Substitutions in a minibinder against a surface-adhesin protein E-like domain

The target was a surface-adhesin protein E-like domain-containing protein from Alphaproteobacteria.

Target sequence: MTNRRTNLMTAVALAAALAAAPAVAEDAAPPSVMEKDGWTLVTASDDTWVYMRPVGAVAGDLRRVWTAYDSEKTLKRDGFSFRSVRSLGEYDCRQKLNRVVDEFYYDGAGLTGRTWRSPMFRATPWAPAEPNSVGAMRMAFACRVLVET

Starting binder sequence: MKTIFEQIFEIIEEELGDKDPEVFEELKKELEGAKKLIEKYPEEGETFLKFLKAFVKDLDKGKSTPKKRRIVFKAFFMVALKMFKAFVKEVIEQ

This is the structural model for those sequences.
């Protein structure tokens, strides 16, 4: 196992330390990192980047689509500190309704690190998206941008 | 009177223009590639334009840094362009 890349990686890490770069752990994951894992950046809010990714093949009017929220800040829920969330949405594209059926919290940016799921989580009721909201962007992506495969 | 294409072009110019010329040229190329479709399908083009206007209005309410705003605008523009093409495809297939 010859490892010439080990010397290159060591040099790169040393150069980064000498540049006194800010701690990367406090920032959201770069969009390019998320996009390599199949996520599409669809919108953002003040401190949060919002990505979406279908669950398997896209078919019909009832769709399951993941939403990822990647935060520029550490947030807290029920004593769990987190930087990102993966939320499983269901979208009824005929009736234009959506709901959240599961959520997973991550203590690292970009869906990394330890995972937490609330034992009290319950699927939300079906509801329309609010106009001019992150929810409206999620609906548009799930129902209009994603084409059947 | 400005065409739908010209109004969309002005939006990307205002958001990117001299501030991010590389991304501006990228989106300009994408928009120009869709110019004939936008002209041929004005109802779908108007929907594209309205979607972009609503999004920019939302960005104006937020507190995103200028760099973050430009990244998010690029991503949203590409989403809206794909929606436009999907609407046109549905019209063609009817």
């Amino acid at each position: 196992m010859t490892n010439r890349r080990t010397n290159l990686m060591t040099a790169v890490a040393l150069a980064a330390a000498l540049a006194a770069a800010p701690a990367v752990a406090e920032d959201a994951a770069p969009p390019s990192v998320m996009e390599k894992d199949g996520w599409t950046l669809v919108t953002a809010s003040d401190d949060t980047w919002v990505y979406m990714r279908p669950v398997g093949a896209v078919a019909g009017d009832l769709r399951r689509v993941w939403t990822a929220y990647d935060s520029e800040k550490t947030l807290k829920r029920d004593g769990f500190s987190f930087r990102s969330v993966r939320s499983l949405g269901e979208y009824d594209c005929r009736q234009k309704l959506n709901r959240v059926v599961d959520e997973f919290y991550y203590d690292g940016a970009g869906l990394t690190g330890r995972t937490w799921r609330s034992p009290m989580f319950r699927a939300t009721p079906w509801a329309p998206a609010e106009p001019n909201s992150v929810g409206a962007m999620r609906m548009a992506f799930a129902c209009r941008v994603l084409v059947e495969t | 009177m400005k065409t739908i294409f010209e109004q969309i072009f002005e939006i990307i110019e205002e958001e990117l223009g001299d501030k991010d010329p590389e991304v501006f040229e990228e989106l300009k190329k994408e928009l120009e590639g869709a110019k004939k479709l936008i002209e041929k399908y004005p109802e779908e083009g108007e929907t594209f334009l309205k979607f972009l206007k609503a999004f920019v209005k939302d960005l104006d309410k937020g507190k995103s840094t200028p760099k973050k705003r430009r990244i998010v605008f690029k991503a949203f523009f590409m989403v809206a362009l794909k929606m436009f093409k999907a609407f046109v495809k549905e019209v063609i297939e009817q």

All structures, and every verdict on whether a change strengthened, weakened or maintained binding, were computed rather than measured.

The first mutant carried Met78→Asn in binder helix 4, where the methionine had no steady contact with the target. Following this substitution, the complex was predicted to be about equally stable. The asparagine made no steady contact either, which probably explains why a polar side chain could replace a hydrophobic one. The starting design remained the incumbent, the best design so far and the parent of the next mutant.

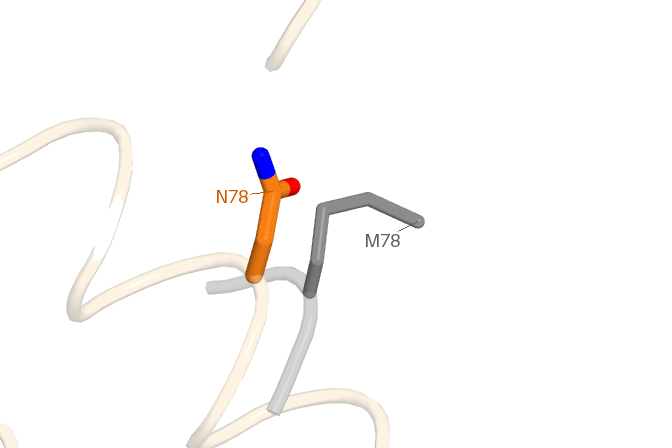
Met78→Asn, with the old side chain gray and the new one orange; target residues, blue in close-ups, are too distant to appear here. These views use one predicted model apiece and draw its polar contacts as dashes; a bond that most other predictions lack is treated as absent in the text.

Lys68→Trp and Lys82→Ala were made together in helix 4. Lys68 had hydrogen-bonded to the backbone of target Ser45 and Asp46, rested against target Trp49 and formed a salt bridge with target Glu72, while Lys82 had touched target Val145. In this variant, the modelled bond with the target was far weaker than in the incumbent. The binder could not be placed reliably. Losing the polar interactions of Lys68 was a plausible cause, but the two substitutions could not be separated.

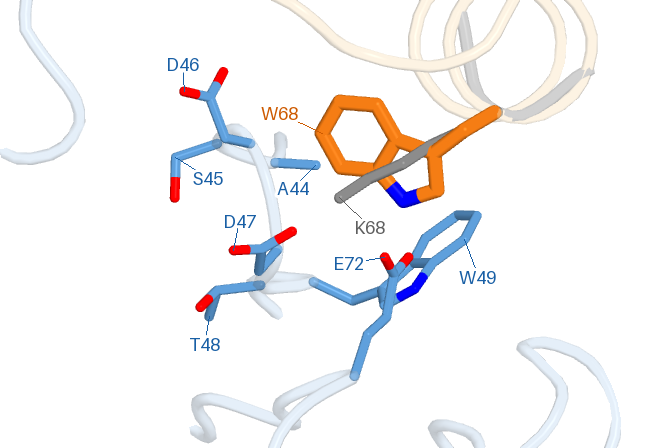
Lys68→Trp laid onto the earlier design's pose, near target Ser45, Asp46, Trp49 and Glu72.

Ala75→Met lengthened a helix 4 side chain that sat against target Leu41. This variant was predicted to bind the target far worse than the incumbent. No dependable arrangement of the complex emerged, so the reason had to be inferred: the helix may pass so close to Leu41 that there is room for little more than a methyl group.

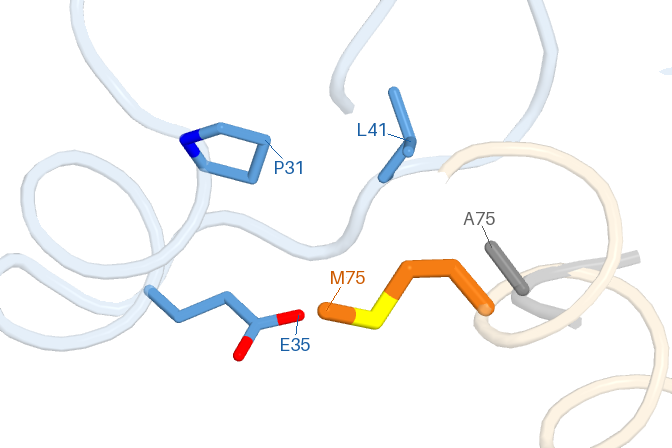
Ala75→Met with target Pro31, Glu35 and Leu41.

The next mutant combined Asp58→Tyr in helix 3 with Ala75→Trp in helix 4. The aspartate had lain against target Asn132 and the alanine against target Leu41. Following these substitutions, the computed complex was far less stable, and the binder's position was uncertain. Both put aromatic rings where smaller residues had met the target, so crowding at either site could have been responsible.

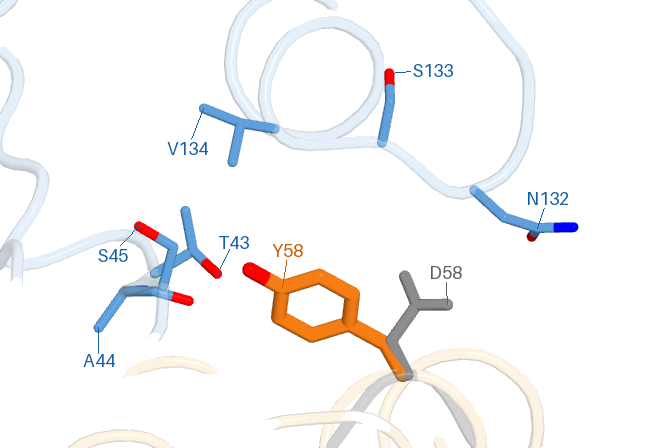
Asp58→Tyr laid onto the earlier design's pose, near target Asn132, Ser133 and Val134.

Lys68→Ile changed only the lysine that linked the binder to target Ser45, Asp46, Trp49 and Glu72. In this variant, the predicted association was much weaker than in the incumbent, with no trustworthy bound structure. Isoleucine offers a hydrophobic surface, but its short, branched side chain can neither donate hydrogen bonds nor pair with a glutamate. The result suggested that hydrophobicity alone was insufficient here.

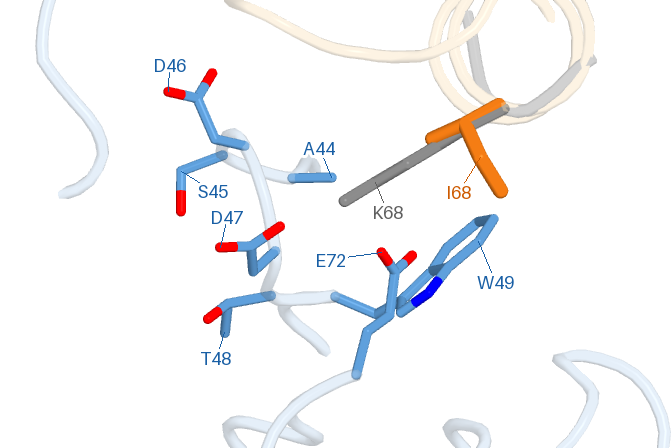
Lys68→Ile laid onto the earlier design's pose, near target Ser45, Asp46, Trp49 and Glu72.

Gly62→His added a side chain in the binder loop preceding helix 4, where the glycine had only grazed target Asp46. The variant was predicted to bind about as well as the incumbent. The histidine brushed target Ala44, Ser45 and Asp46, apparently finding room without forming a substantial interaction. It was not carried forward.

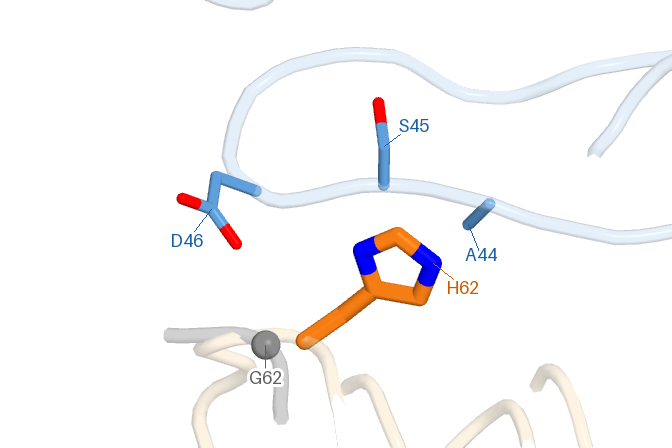
Gly62→His with target Ala44, Ser45 and Asp46.

Ala75→Trp was then tested alone, at the helix 4 contact with target Leu41. Following this substitution, the modelled complex was much less stable and had no well-defined geometry. The tryptophan was thus enough to cause a large loss without Asp58→Tyr, whose own effect remained unknown. As with methionine, excess bulk was the likely problem.

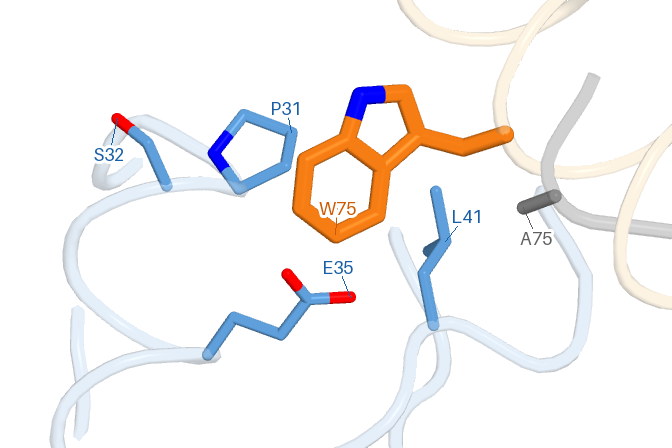
Ala75→Trp with target Pro31, Ser32, Glu35 and Leu41.

Lys68→Asn was paired with Ala75→Glu, altering both the lysine that engaged target Ser45, Asp46, Trp49 and Glu72 and the alanine beside target Leu41. In the double mutant, the computed bond with the target was far weaker than in the incumbent. Its placement was too uncertain for contacts to be assigned. Asparagine lacks the reach and charge of lysine, and glutamate would bring bulk and charge up to a leucine, so either could have contributed.

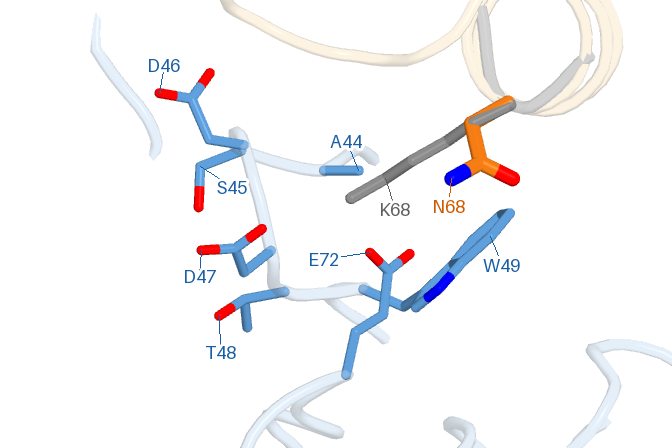
Lys68→Asn from the double mutant, laid onto the earlier design's pose near target Ser45, Asp46, Trp49 and Glu72.

Lys68→Asn on its own replaced the same hydrogen-bonding, salt-bridging lysine while leaving binder Ala75 intact. This variant was predicted to bind the target far worse, again without a reliable bound arrangement. A short polar residue had served no better than isoleucine, suggesting that the site depended on lysine's length, its positive charge or both.

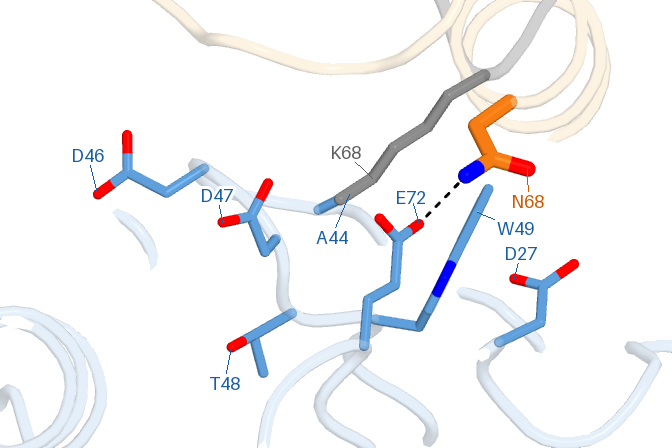
Lys68→Asn with target residues including Asp46, Trp49 and Glu72.

Phe76→Gln exchanged a helix 4 aromatic ring, which had leaned on target Met137, for a flexible amide. Following this substitution, the complex was predicted to be far more stable. Gln76 gave up the methionine contact and formed a hydrogen bond with target Thr43. Supplying a polar partner for that threonine probably helped, and removing the ring may also have let the helix settle more comfortably. This mutant became the incumbent.

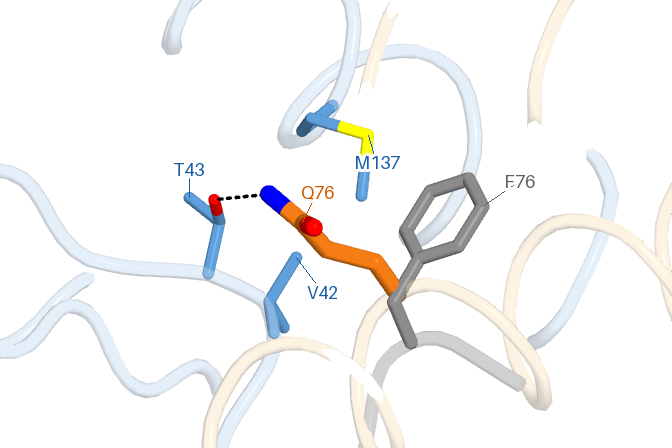
Phe76→Gln with target Val42, Thr43 and Met137.

On that background, Val79→Trp enlarged a helix 4 residue in contact with target Met137 and Val145. In this variant, the modelled association was far weaker than in the incumbent. The binder shifted, and the tryptophan lay against target Thr40, Phe141, Arg144 and Val145. Binder Asp58 and Lys61 now touched target Met137 and Asn132, respectively, and binder Ser64 hydrogen-bonded to the backbone of target Ala44. However, Gln76 lost its hydrogen bond to target Thr43, and binder Val72 and Lys82 parted from target Ala44 and Val145. The large ring seemed to have levered the helix out of a better fit.

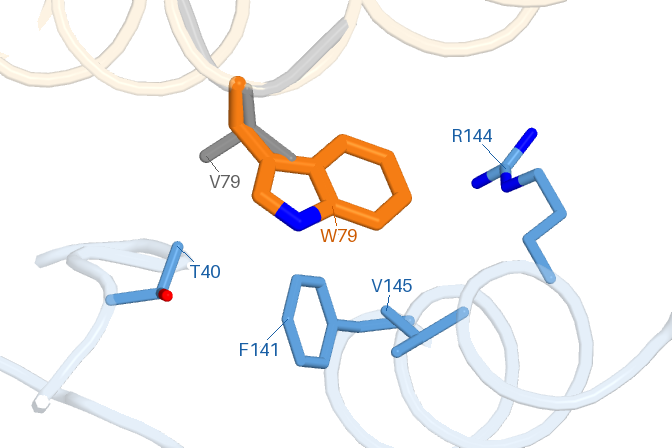
Val79→Trp, with the old binder laid onto the new pose, near target Thr40, Phe141, Arg144 and Val145.

Ala86→Gly removed a methyl group late in helix 4 that made only glancing contact with target Arg144. The variant was predicted to bind worse than the incumbent. Glycine had no steady contact with the target. So small a change in contacts hardly explained the loss, and glycine's tendency to destabilize helices may have mattered more.

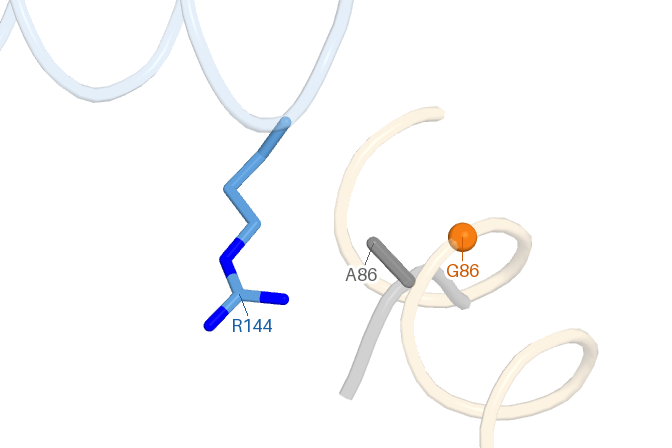
Ala86→Gly with target Arg144.

Val72→Arg put a long, charged side chain where the helix 4 valine had nestled against target Thr43 and Ala44. Following this substitution, the computed complex was far less stable. The arginine touched target Ala44 and Ser45 and hydrogen-bonded to the Ala44 backbone. Binder Phe51 gained contact with target Met137, as did Gln76 with target Thr43 through added packing, but binder Phe55 and Val79 both came away from Met137. Accommodating the arginine probably disturbed hydrophobic packing more than its hydrogen bond could repay.

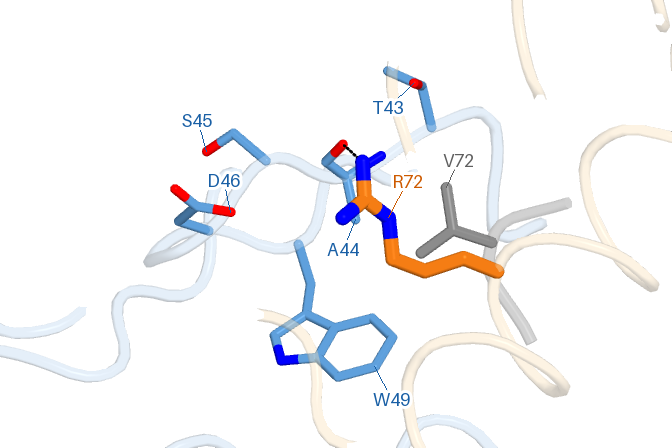
Val72→Arg with target Thr43, Ala44, Ser45, Asp46 and Trp49.

Lys68→Tyr replaced the lysine that, in this incumbent too, bonded to the backbone of target Ser45 and Asp46, lay against Trp49 and paired with Glu72. In this variant, the predicted bond with the target was much weaker, and no convincing binding mode was found. Tyrosine's ring and hydroxyl apparently could not stand in for a flexible chain with a charged tip, consistent with the other replacements here.

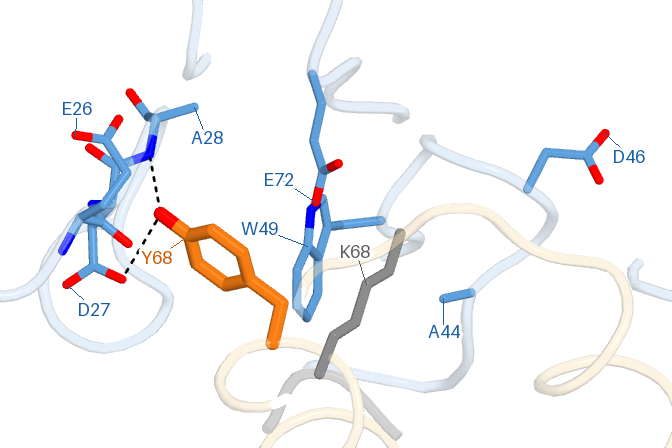
Lys68→Tyr with target residues including Asp46, Trp49 and Glu72.

Ala75→Val and Phe87→Glu were combined in helix 4, where the alanine had met target Leu41 and the phenylalanine had lain against target Arg144. This variant was predicted to bind far worse than the incumbent. Val75 contacted target Leu41 and Val42, while Glu87 scarcely reached Arg144 despite their opposite charges. Binder Gln76 switched its hydrogen bond from target Thr43 to the Val42 backbone, binder Val79 left target Met137, and the backbone of binder Ser64 gained a hydrogen bond to target Asp46. Extra bulk at position 75, lost packing at position 87 or both could have caused the decline.

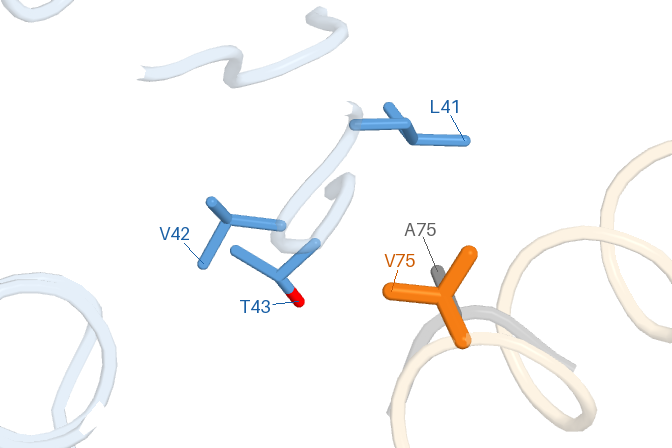
Ala75→Val with target Leu41, Val42 and Thr43.

Ser64→Met changed a residue in the loop before helix 4 that had no consistent contact with the target. Following this substitution, the modelled complex was more stable. The methionine settled against target Ala44 and Ser45, its long, flexible side chain probably covering surface that serine could not reach. The mutant became the incumbent, carrying both Met64 and Gln76.

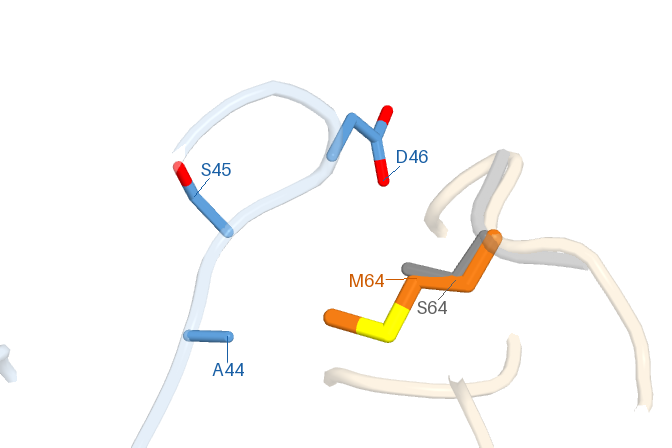
Ser64→Met with target Ala44, Ser45 and Asp46.

Met83→Val and Phe87→Met were made a turn apart in helix 4. Met83 had touched target Ala140 and Arg144, and Phe87 had touched the same arginine. In this variant, the computed bond with the target was stronger than in the incumbent. Val83 fitted against target Ala140 and Phe141, and Met87 kept the Arg144 contact. In binder helix 3, Lys50 gained contact with target Asn132, and Phe51 with target Ala136 and Met137. The smaller pair may have let both helices sit more snugly, although neither substitution could be credited alone. Both were carried forward.

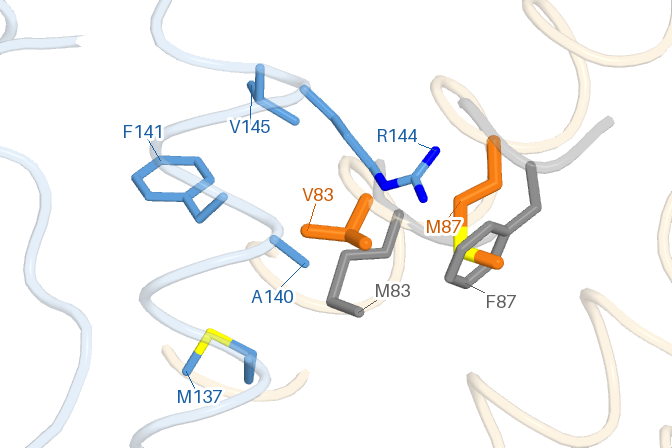
Met83→Val and Phe87→Met with target Met137, Ala140, Phe141, Arg144 and Val145.

Val83→Ile added one carbon to the side chain facing target Ala140 and Phe141. The variant was predicted to bind about as well as the incumbent. Isoleucine kept both contacts and also reached target Met137, without evident benefit. The site seemed to accept either branched hydrophobic residue, and valine was retained.

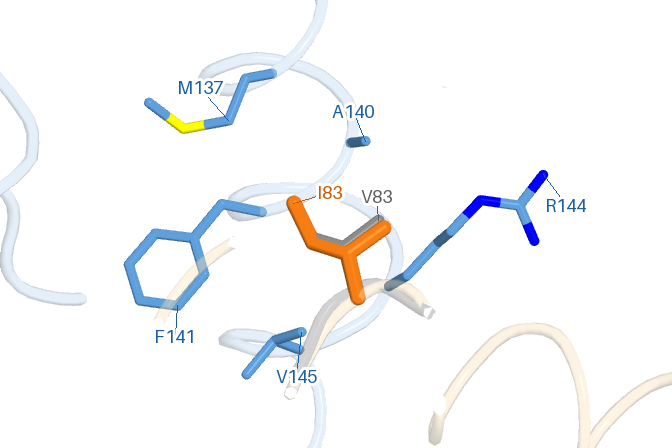
Val83→Ile with target Met137, Ala140, Phe141, Arg144 and Val145.

The best design overall carried Ser64→Met, Phe76→Gln, Met83→Val and Phe87→Met. It was predicted to bind far better than the starting design, and its interface was modelled with confidence.

Final binder sequence: MKTIFEQIFEIIEEELGDKDPEVFEELKKELEGAKKLIEKYPEEGETFLKFLKAFVKDLDKGKMTPKKRRIVFKAQFMVALKVFKAMVKEVIEQ

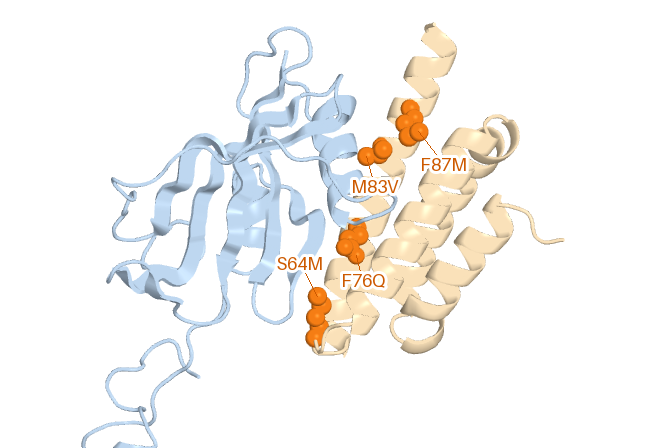
The whole final complex, with the target pale blue, the binder pale orange and the side chains that differ from the start as orange spheres.

For this target, the predictions favored a binder whose helix 4 lay across the target's strand residues Leu41 to Ser45 and Trp49. Binder position 68 called for lysine, which combined hydrogen bonds to the backbone of target Ser45 and Asp46, packing against Trp49 and a salt bridge to Glu72. Position 76 did far better with glutamine, bonded to target Thr43, than with phenylalanine. Between them, compact nonpolar residues were preferred: valine at 72 and alanine at 75. In the binder loop, methionine at 64 added useful contact with target Ala44 and Ser45.

Against the target's helical surface from Val134 to Val145, the predictions favored moderately sized hydrophobic residues: valine at binder position 79, and valine or isoleucine at 83 together with methionine at 87. Binder Phe51 and Phe55 also covered target Met137, and binder Glu90 formed a salt bridge with target Arg144, though these positions were never varied. Binder positions 62 and 78 each tolerated the one substitution tried. The predictions argued against replacing Lys68, enlarging Ala75, and placing arginine at 72, tryptophan at 79 or glycine at 86. New contacts were not enough to raise predicted affinity when they came with disruption around target Thr43 and Met137, such as losing the Gln76 hydrogen bond or the packing of binder Phe55 and Val79.